The target, a 2-amino-4-hydroxy-6-hydroxymethyldihydropteridine diphosphokinase from Parabacteroides: MNRKEMFGNQIIIALGSNTNPRQNMERASSAIELLLPDIRWSEAVYTAPEACSNPALFLNRVGIAHTSLPVADLIRHFKQIERALGRVPENKHQGIISIDIDLLQWNSELLKPDDMQRGYIKEGIRQLSDRRV

The starting design, a 65-residue minibinder: PFPLEYMTYAQQKALLAALRRIIADGKGSKTIEGLAVLVEGLILEAIELGDMDPDTPYAERRARQ

Predicted starting complex, target first:
């Protein structure tokens, strides 16, 4: 691990996809790895949708990384990735999620505390906490 | 900052076309795919914001927002 990867703000992110999910997850992860070269990923797991409008399973994973980017720039890059992978209003209206990228935690600040209670997020964080360096 | 920050809109479009050709020729990689996603996202943002000046680098456009 290099000095850049150990330097900066610690973040926790979540990715989810219910549409072509293995491909979209891999494409999003590859783009994120260029932005966040020290990112560590949990195993991707399928979960049931919480809204019933689209019954397709979600593929989800958690990532932990460090960044020196301002939080606004990081969020802008995540939105750029979502657009590139097909985020459009009519798809979202139909429950078609090519990829969602959520920033869950910034250092000690929980940005989405309700999401932190989801089982796959707790399990993903646990996996990344147990990993030997 | 990423090397993409120093590219103009015209350069980003040319890069995306080249990356897509590489992928279509079956010569893509994880890195090529990730780069294509990032560049396409920058282009789509510029279109959404109407900020498609072919000669203004991304870093300068971003600073205005």
């Amino acid at each position: 691990m290099n000095r850049k990867e150990m330097f900066g703000n610690q973040i926790i992110i979540a990715l989810g996809s219910n549409t072509n999910p293995r491909q979209n997850m891999e494409r999003a992860s590859s783009a994120i790895e260029l932005l966040l070269p020290d990112i560590r990923w949990s195993e991707a797991v399928y979960t049931a949708p919480e809204a019933c409008s689209n019954p397709a399973l979600f593929l989800n994973r958690v990532g932990i990384a460090h960044t020196s980017l301002p939080v606004a720039d990081l969020i802008r890059h995540f939105k750029q990735i979502e657009r590139a992978l097909g985020r459009v209003p009519e798809n979202k209206h139909q429950g078609i999620i090519s990829i969602d990228i959520d920033l869950l935690q910034w250092n000690s600040e929980l940005l989405k505390p309700d999401d932190m209670q989801r089982g796959y997020i707790k399990e993903g964080i646990r996996q990344l906490s147990d990993r030997r360096v | 900052p990423f090397p993409l920050e120093y590219m103009t809109y015209a350069q980003q479009k040319a890069l995306l076309a080249a990356l897509r050709r590489i992928i279509a020729d079956g010569k893509g990689s994880k890195t090529i795919e990730g780069l294509a996603v990032l560049v396409e996202g920058l282009i789509l943002e510029a279109i959404e914001l109407g900020d498609m000046d072919p000669d203004t680098p991304y870093a300068e456009r971003r600073a205005r927002q």

The site lay on two helical stretches of the target, R27 to L35 and R76 to L85. The binder's second helix set V37 and L38 against a hydrophobic patch formed by target A31, L34, L35, I81 and L85. Farther along, binder E45 and E48 met the target's polar R76, Q80 and R83, while Y58 reached Q80 from the third helix.

Each candidate was made from the best design so far, called the parent. All structures and outcomes here came from computational prediction, and none was measured in a laboratory.

## Candidate 1: Q12H and L42Y

Binder Q12, in the first helix, had no lasting contact with the target, while L42, in the second, rested against target Q80. With both mutated, predicted affinity increased, and this candidate became the parent.

Y42 now lay against target H77, and H12 stayed out of contact. Binder L35 gained contact with target L34, although binder E45 lost its salt bridge to R76. An aromatic ring meeting a histidine was the likelier source of the gain, but neither mutation was tested alone.

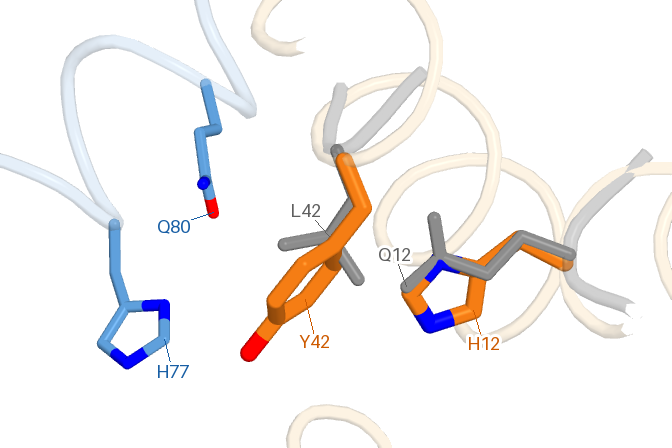
L42Y and Q12H with target H77 and Q80, showing old side chains in gray, new ones in orange and target residues in blue. Throughout, dashed lines are the polar contacts of just the one model drawn; only those that persist from model to model count as bonds in the text.

## Candidate 2: F2I and Y42Q

F2, in the binder's opening loop, touched target L34 and L35, and Y42 touched target H77. The double mutant was a poorer predicted binder and was set aside.

I2 reached only L34, and Q42 merely grazed H77 and Q80. A hydrogen bond from binder E5 to H77 also disappeared. Replacing two aromatic rings with smaller side chains probably left less of the site covered.

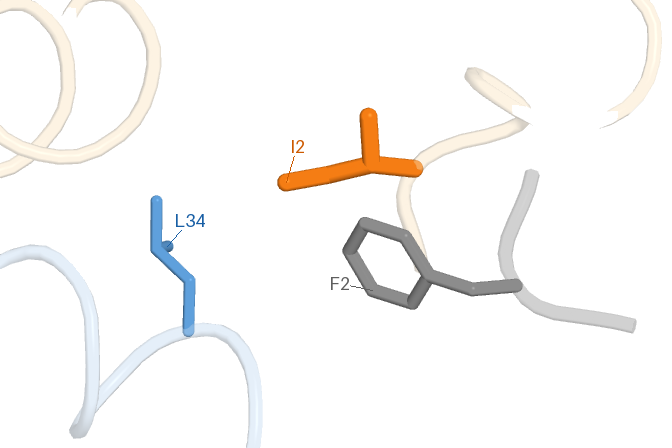
F2I beside target L34, with the old binder overlaid on the new pose.

## Candidate 3: E40R and E48I

These mutations removed two acids from the second helix: E40, which lay against target A84, and E48, which formed a salt bridge with target R83. Predicted affinity decreased sharply, so the parent stayed.

The binder could not be placed reliably, leaving no new contacts to read. Losing a salt bridge while adding positive charge near an arginine was a plausible cause.

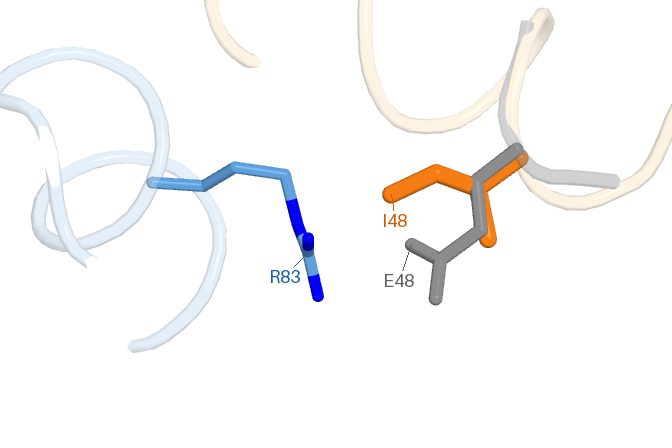
E48I and target R83, with the variant overlaid on the parent's pose.

## Candidate 4: L38W and Y42A

Binder L38 nestled among target A31, L34, L35 and I81, and Y42 sat a turn away against H77. The result was a much poorer predicted binder, which was not kept.

W38 made a hydrogen bond to the backbone of A31 and spread toward H77 and Q80, but left L34. A42 scarcely reached Q80, and binder E40 and E45 lost contact with A84 and R76, respectively. The tryptophan may have been too bulky to let the helix settle, though removing the tyrosine could also have mattered.

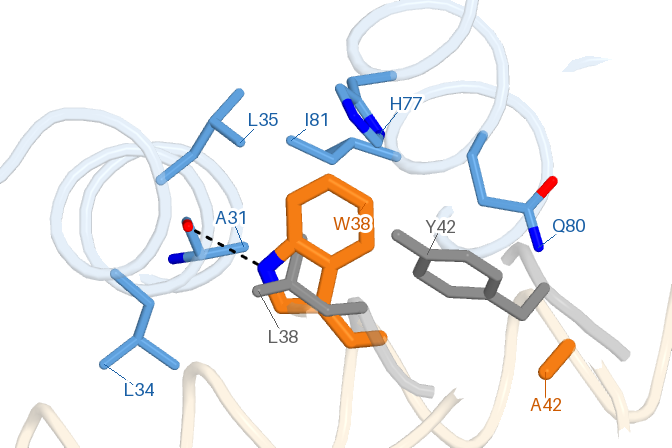
L38W and Y42A with target A31, L34, L35, H77, Q80 and I81.

## Candidate 5: E33M and L35Q

Early in the binder's second helix, E33 brushed target R27 and L35 leaned on target L34. Mutating both brought a large decrease in predicted affinity, and the parent was retained.

M33 lay along target R27 and S30, Q35 still touched L34, and binder I23 and K30 gained contacts. However, binder F2 lost target L35, and binder E5 lost its hydrogen bond to H77. A polar glutamine may have suited L34 poorly, but the contacts did not explain so large a fall.

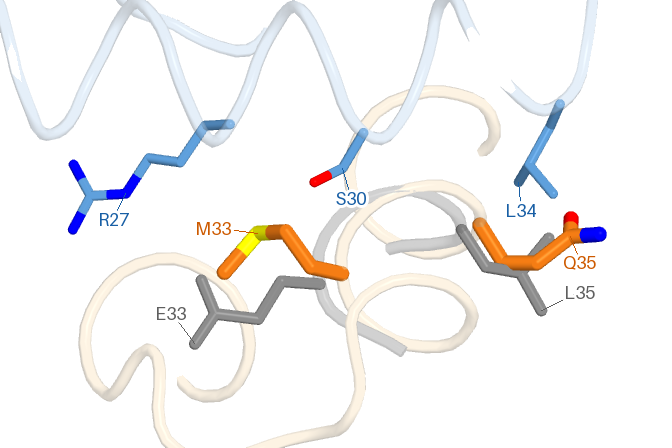
E33M and L35Q with target R27, S30 and L34.

## Candidate 6: G41Q

Binder G41, midway along the second helix, made only faint contact with target Q80 and A84. Glutamine there made a far poorer predicted binder, and it was dropped.

No dependable bound arrangement emerged. Glycine's lack of a side chain probably let the helices approach closely, leaving no room for glutamine. A residue can matter through the space it leaves.

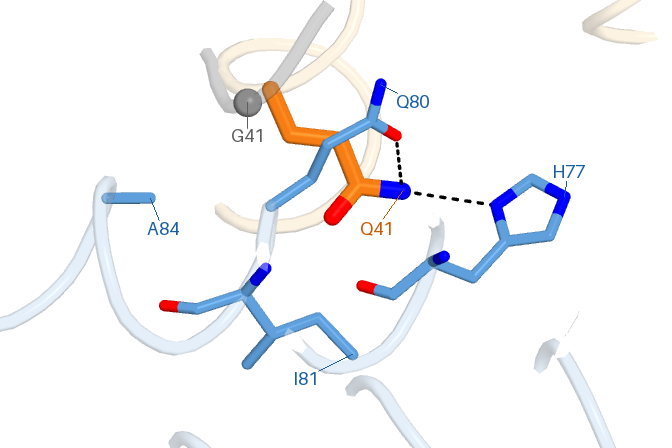
G41Q with target H77, Q80, I81 and A84.

## Candidate 7: L38Q and E48R

In the parent, L38 occupied the target's hydrophobic patch and E48 paired with target R83. Predicted affinity decreased greatly, and neither mutation was carried forward.

The binder's placement was too uncertain to assign contacts. Chemistry suggested two penalties, which could not be separated: a polar amide among nonpolar side chains, and an arginine facing another arginine.

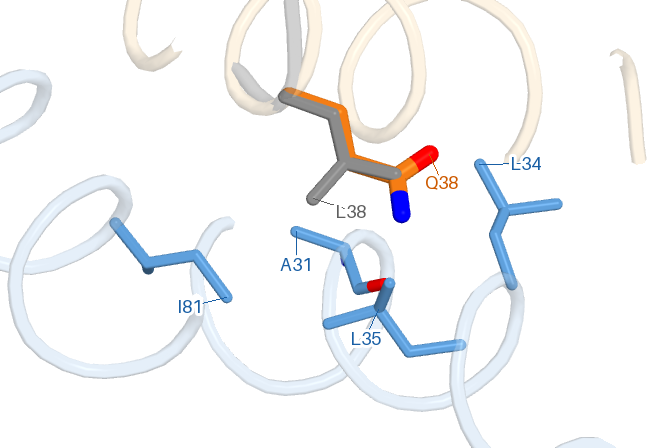
L38Q with target A31, L34, L35 and I81, the variant superimposed on the parent's pose.

## Candidate 8: L38D and R62Q

Here aspartate replaced the binder's leucine in the hydrophobic patch, and glutamine replaced third-helix R62, whose positive charge sat near target R76. This candidate was a much poorer predicted binder, leaving the parent in place.

Again the prediction settled on no trustworthy pose. Burying a charge is costly, and that probably outweighed any relief of repulsion at position 62.

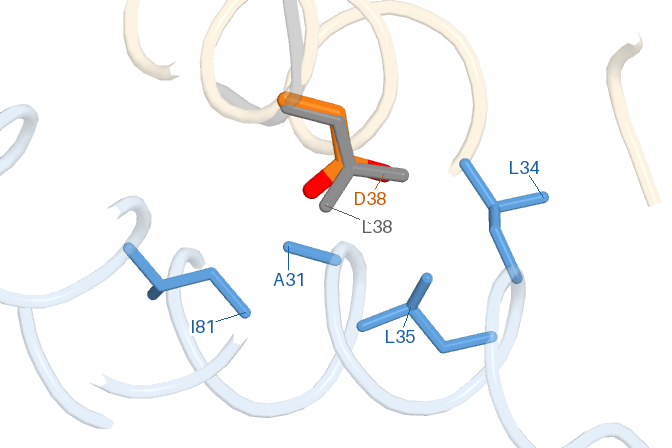
L38D with target A31, L34, L35 and I81, the variant laid over the parent's pose.

## Candidate 9: L35W

Binder L35, which touched target L34, was enlarged to tryptophan. Predicted affinity increased, making this the new parent.

W35 touched the same leucine, while binder E5 lost its hydrogen bond to H77 and E45 lost contact with R76. The broad ring may have covered L34 more fully, but the contacts offered no clear explanation.

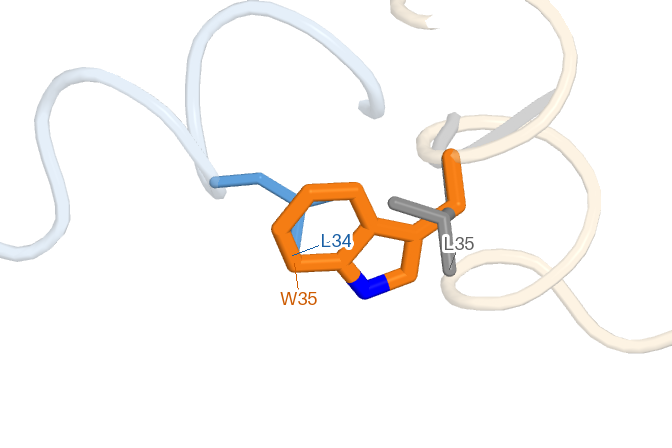
L35W beside target L34.

## Candidate 10: E45Y and Y58P

Binder E45 hydrogen-bonded to target Q80 and touched R83, while Y58 hydrogen-bonded to both R76 and Q80. Replacing them gave a poorer predicted binder, which was discarded.

Y45 lay against R76 and Q80 without a hydrogen bond, and P58 had no consistent contact. Loss of the polar network was the likely cause, and proline may also have disturbed the third helix.

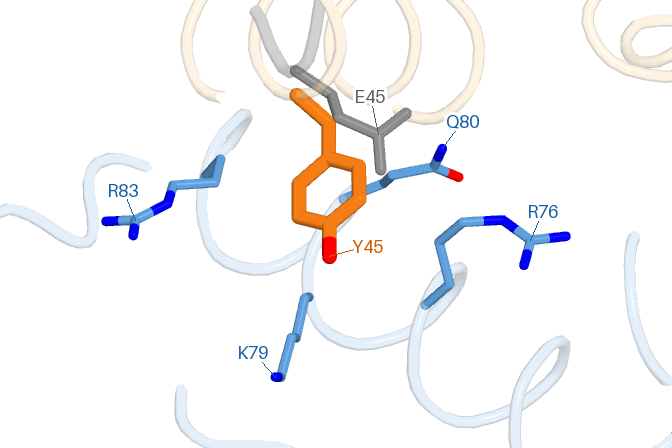
E45Y with target R76, K79, Q80 and R83.

## Candidate 11: E5D and E48D

Two binder acids were each shortened by one carbon: loop residue E5, by now salt-bridged to target R76, and E48, bridged to target R83. The candidate was a better predicted binder and took over as parent.

Both salt bridges survived. Shorter side chains might have given up less flexibility on pairing, but the unchanged contacts did not reveal why the design improved or which mutation helped.

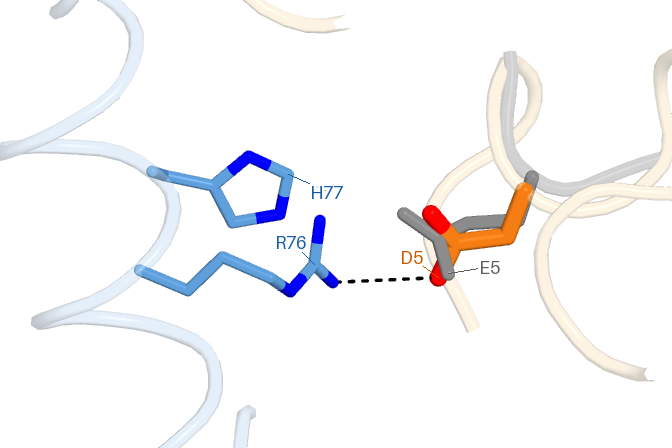
E5D with target R76 and H77.

## Candidate 12: L44M

Binder L44 lay alongside target R83. With methionine there, predicted affinity was essentially unchanged, and the parent kept its leucine.

M44 held the same contact, and binder E33 and V37 picked up interactions with target R27 to no evident benefit. Either nonpolar side chain seemed able to cover the arginine's hydrocarbon stem.

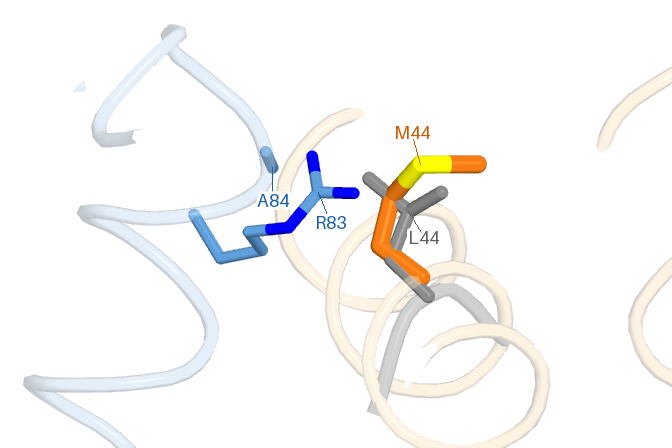
L44M with target R83 and A84.

## Candidate 13: W35L

This mutation returned binder W35, resting on target L34, to the original leucine. Predicted affinity stayed about level, so W35 remained.

Leucine touched L34 as well. The advantage of tryptophan in candidate 9 may therefore have depended on the surrounding sequence, or been less robust than it first appeared.

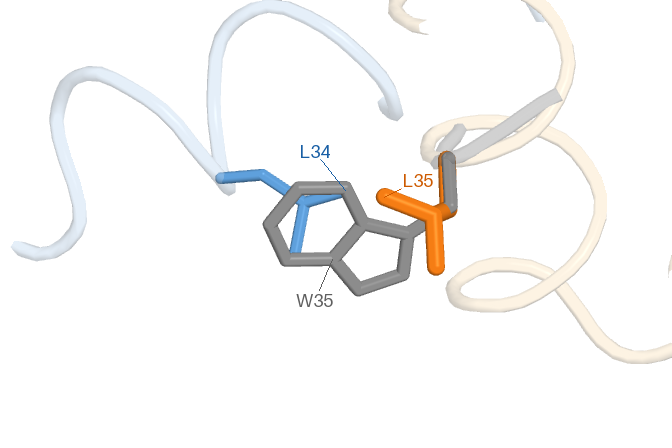
W35L beside target L34.

## Candidate 14: Y42P and Y58F

Binder Y42 covered target H77 and Q80, and Y58 made hydrogen bonds to R76 and Q80. When both tyrosines were replaced, predicted affinity decreased, and the parent stood.

P42 touched only Q80, and F58, lacking the hydroxyl, held no stable contact. Binder L38 also lost target L35, and E40 lost A84. Both the missing hydrogen bonds and a proline distorting the main binding helix could have contributed.

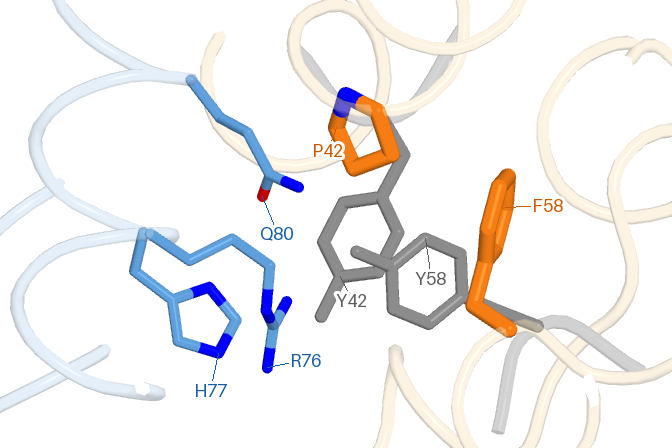
Y42P and Y58F with target R76, H77 and Q80.

## Candidate 15: E33A

Binder E33, which only skimmed target R27, was trimmed to alanine. The candidate was a comparable predicted binder and did not replace the parent.

A33 made no persistent contact, suggesting that the glutamate had contributed little at this edge of the site.

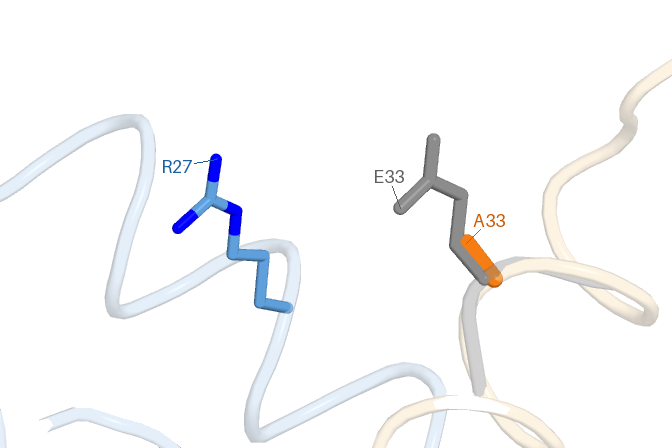
E33A beside target R27.

## Candidate 16: E45V and D48N

Binder E45 supplied a hydrogen bond to target Q80, and D48 a salt bridge to target R83. Making both neutral decreased predicted affinity, and the parent was kept.

V45 touched Q80 without bonding to it, and N48 lost hold of R83. Binder Y42 and Y58 also lost their interactions with Q80. A new salt bridge from binder E33 to target R27 apparently could not make up for these losses.

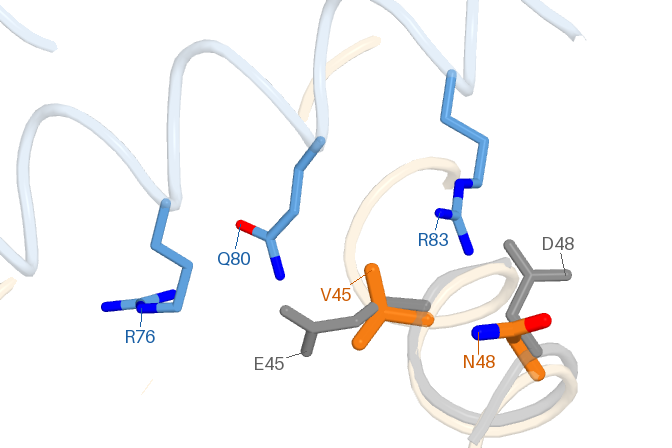
E45V and D48N with target R76, Q80 and R83.

## The final design

The best design was candidate 11, a far better predicted binder than the start, with a confidently modelled interface. It carried E5D, Q12H, L35W, L42Y and E48D.

Its sequence: PFPLDYMTYAQHKALLAALRRIIADGKGSKTIEGWAVLVEGYILEAIDLGDMDPDTPYAERRARQ

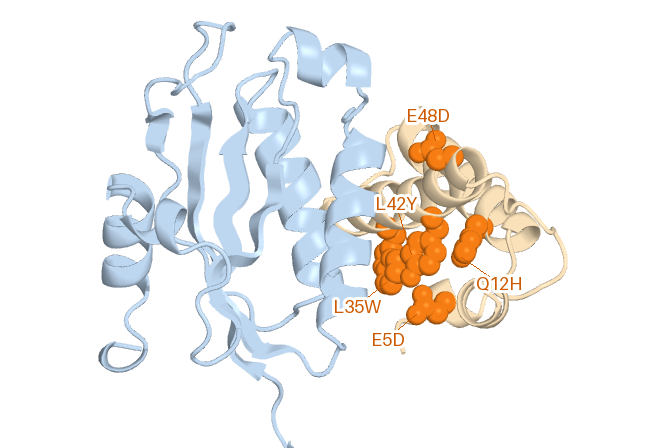
The whole final complex, with the target in pale blue, the binder in pale orange and side chains that differ from the start as orange spheres.

The predictions favored a binder helix with a nonpolar center: V37 and L38 in the target's hydrophobic patch, tryptophan or leucine at binder position 35 against target L34, and glycine at 41. Around it, they favored aromatic residues at binder positions 2 and 42, near target H77. At the polar end, the preferred design had aspartates at 5 and 48 facing target R76 and R83, with E45 and Y58 hydrogen-bonding to Q80. Binder position 44 accepted leucine or methionine, and 33 tolerated alanine.

The clearest single change to avoid was glutamine at 41. The predictions also disfavored designs that put a polar, charged or much larger residue at 38, removed the acid at 48, replaced Y42, E45 or Y58, or combined E33M with L35Q. Those mutations all came in pairs, so their individual costs remained inferences.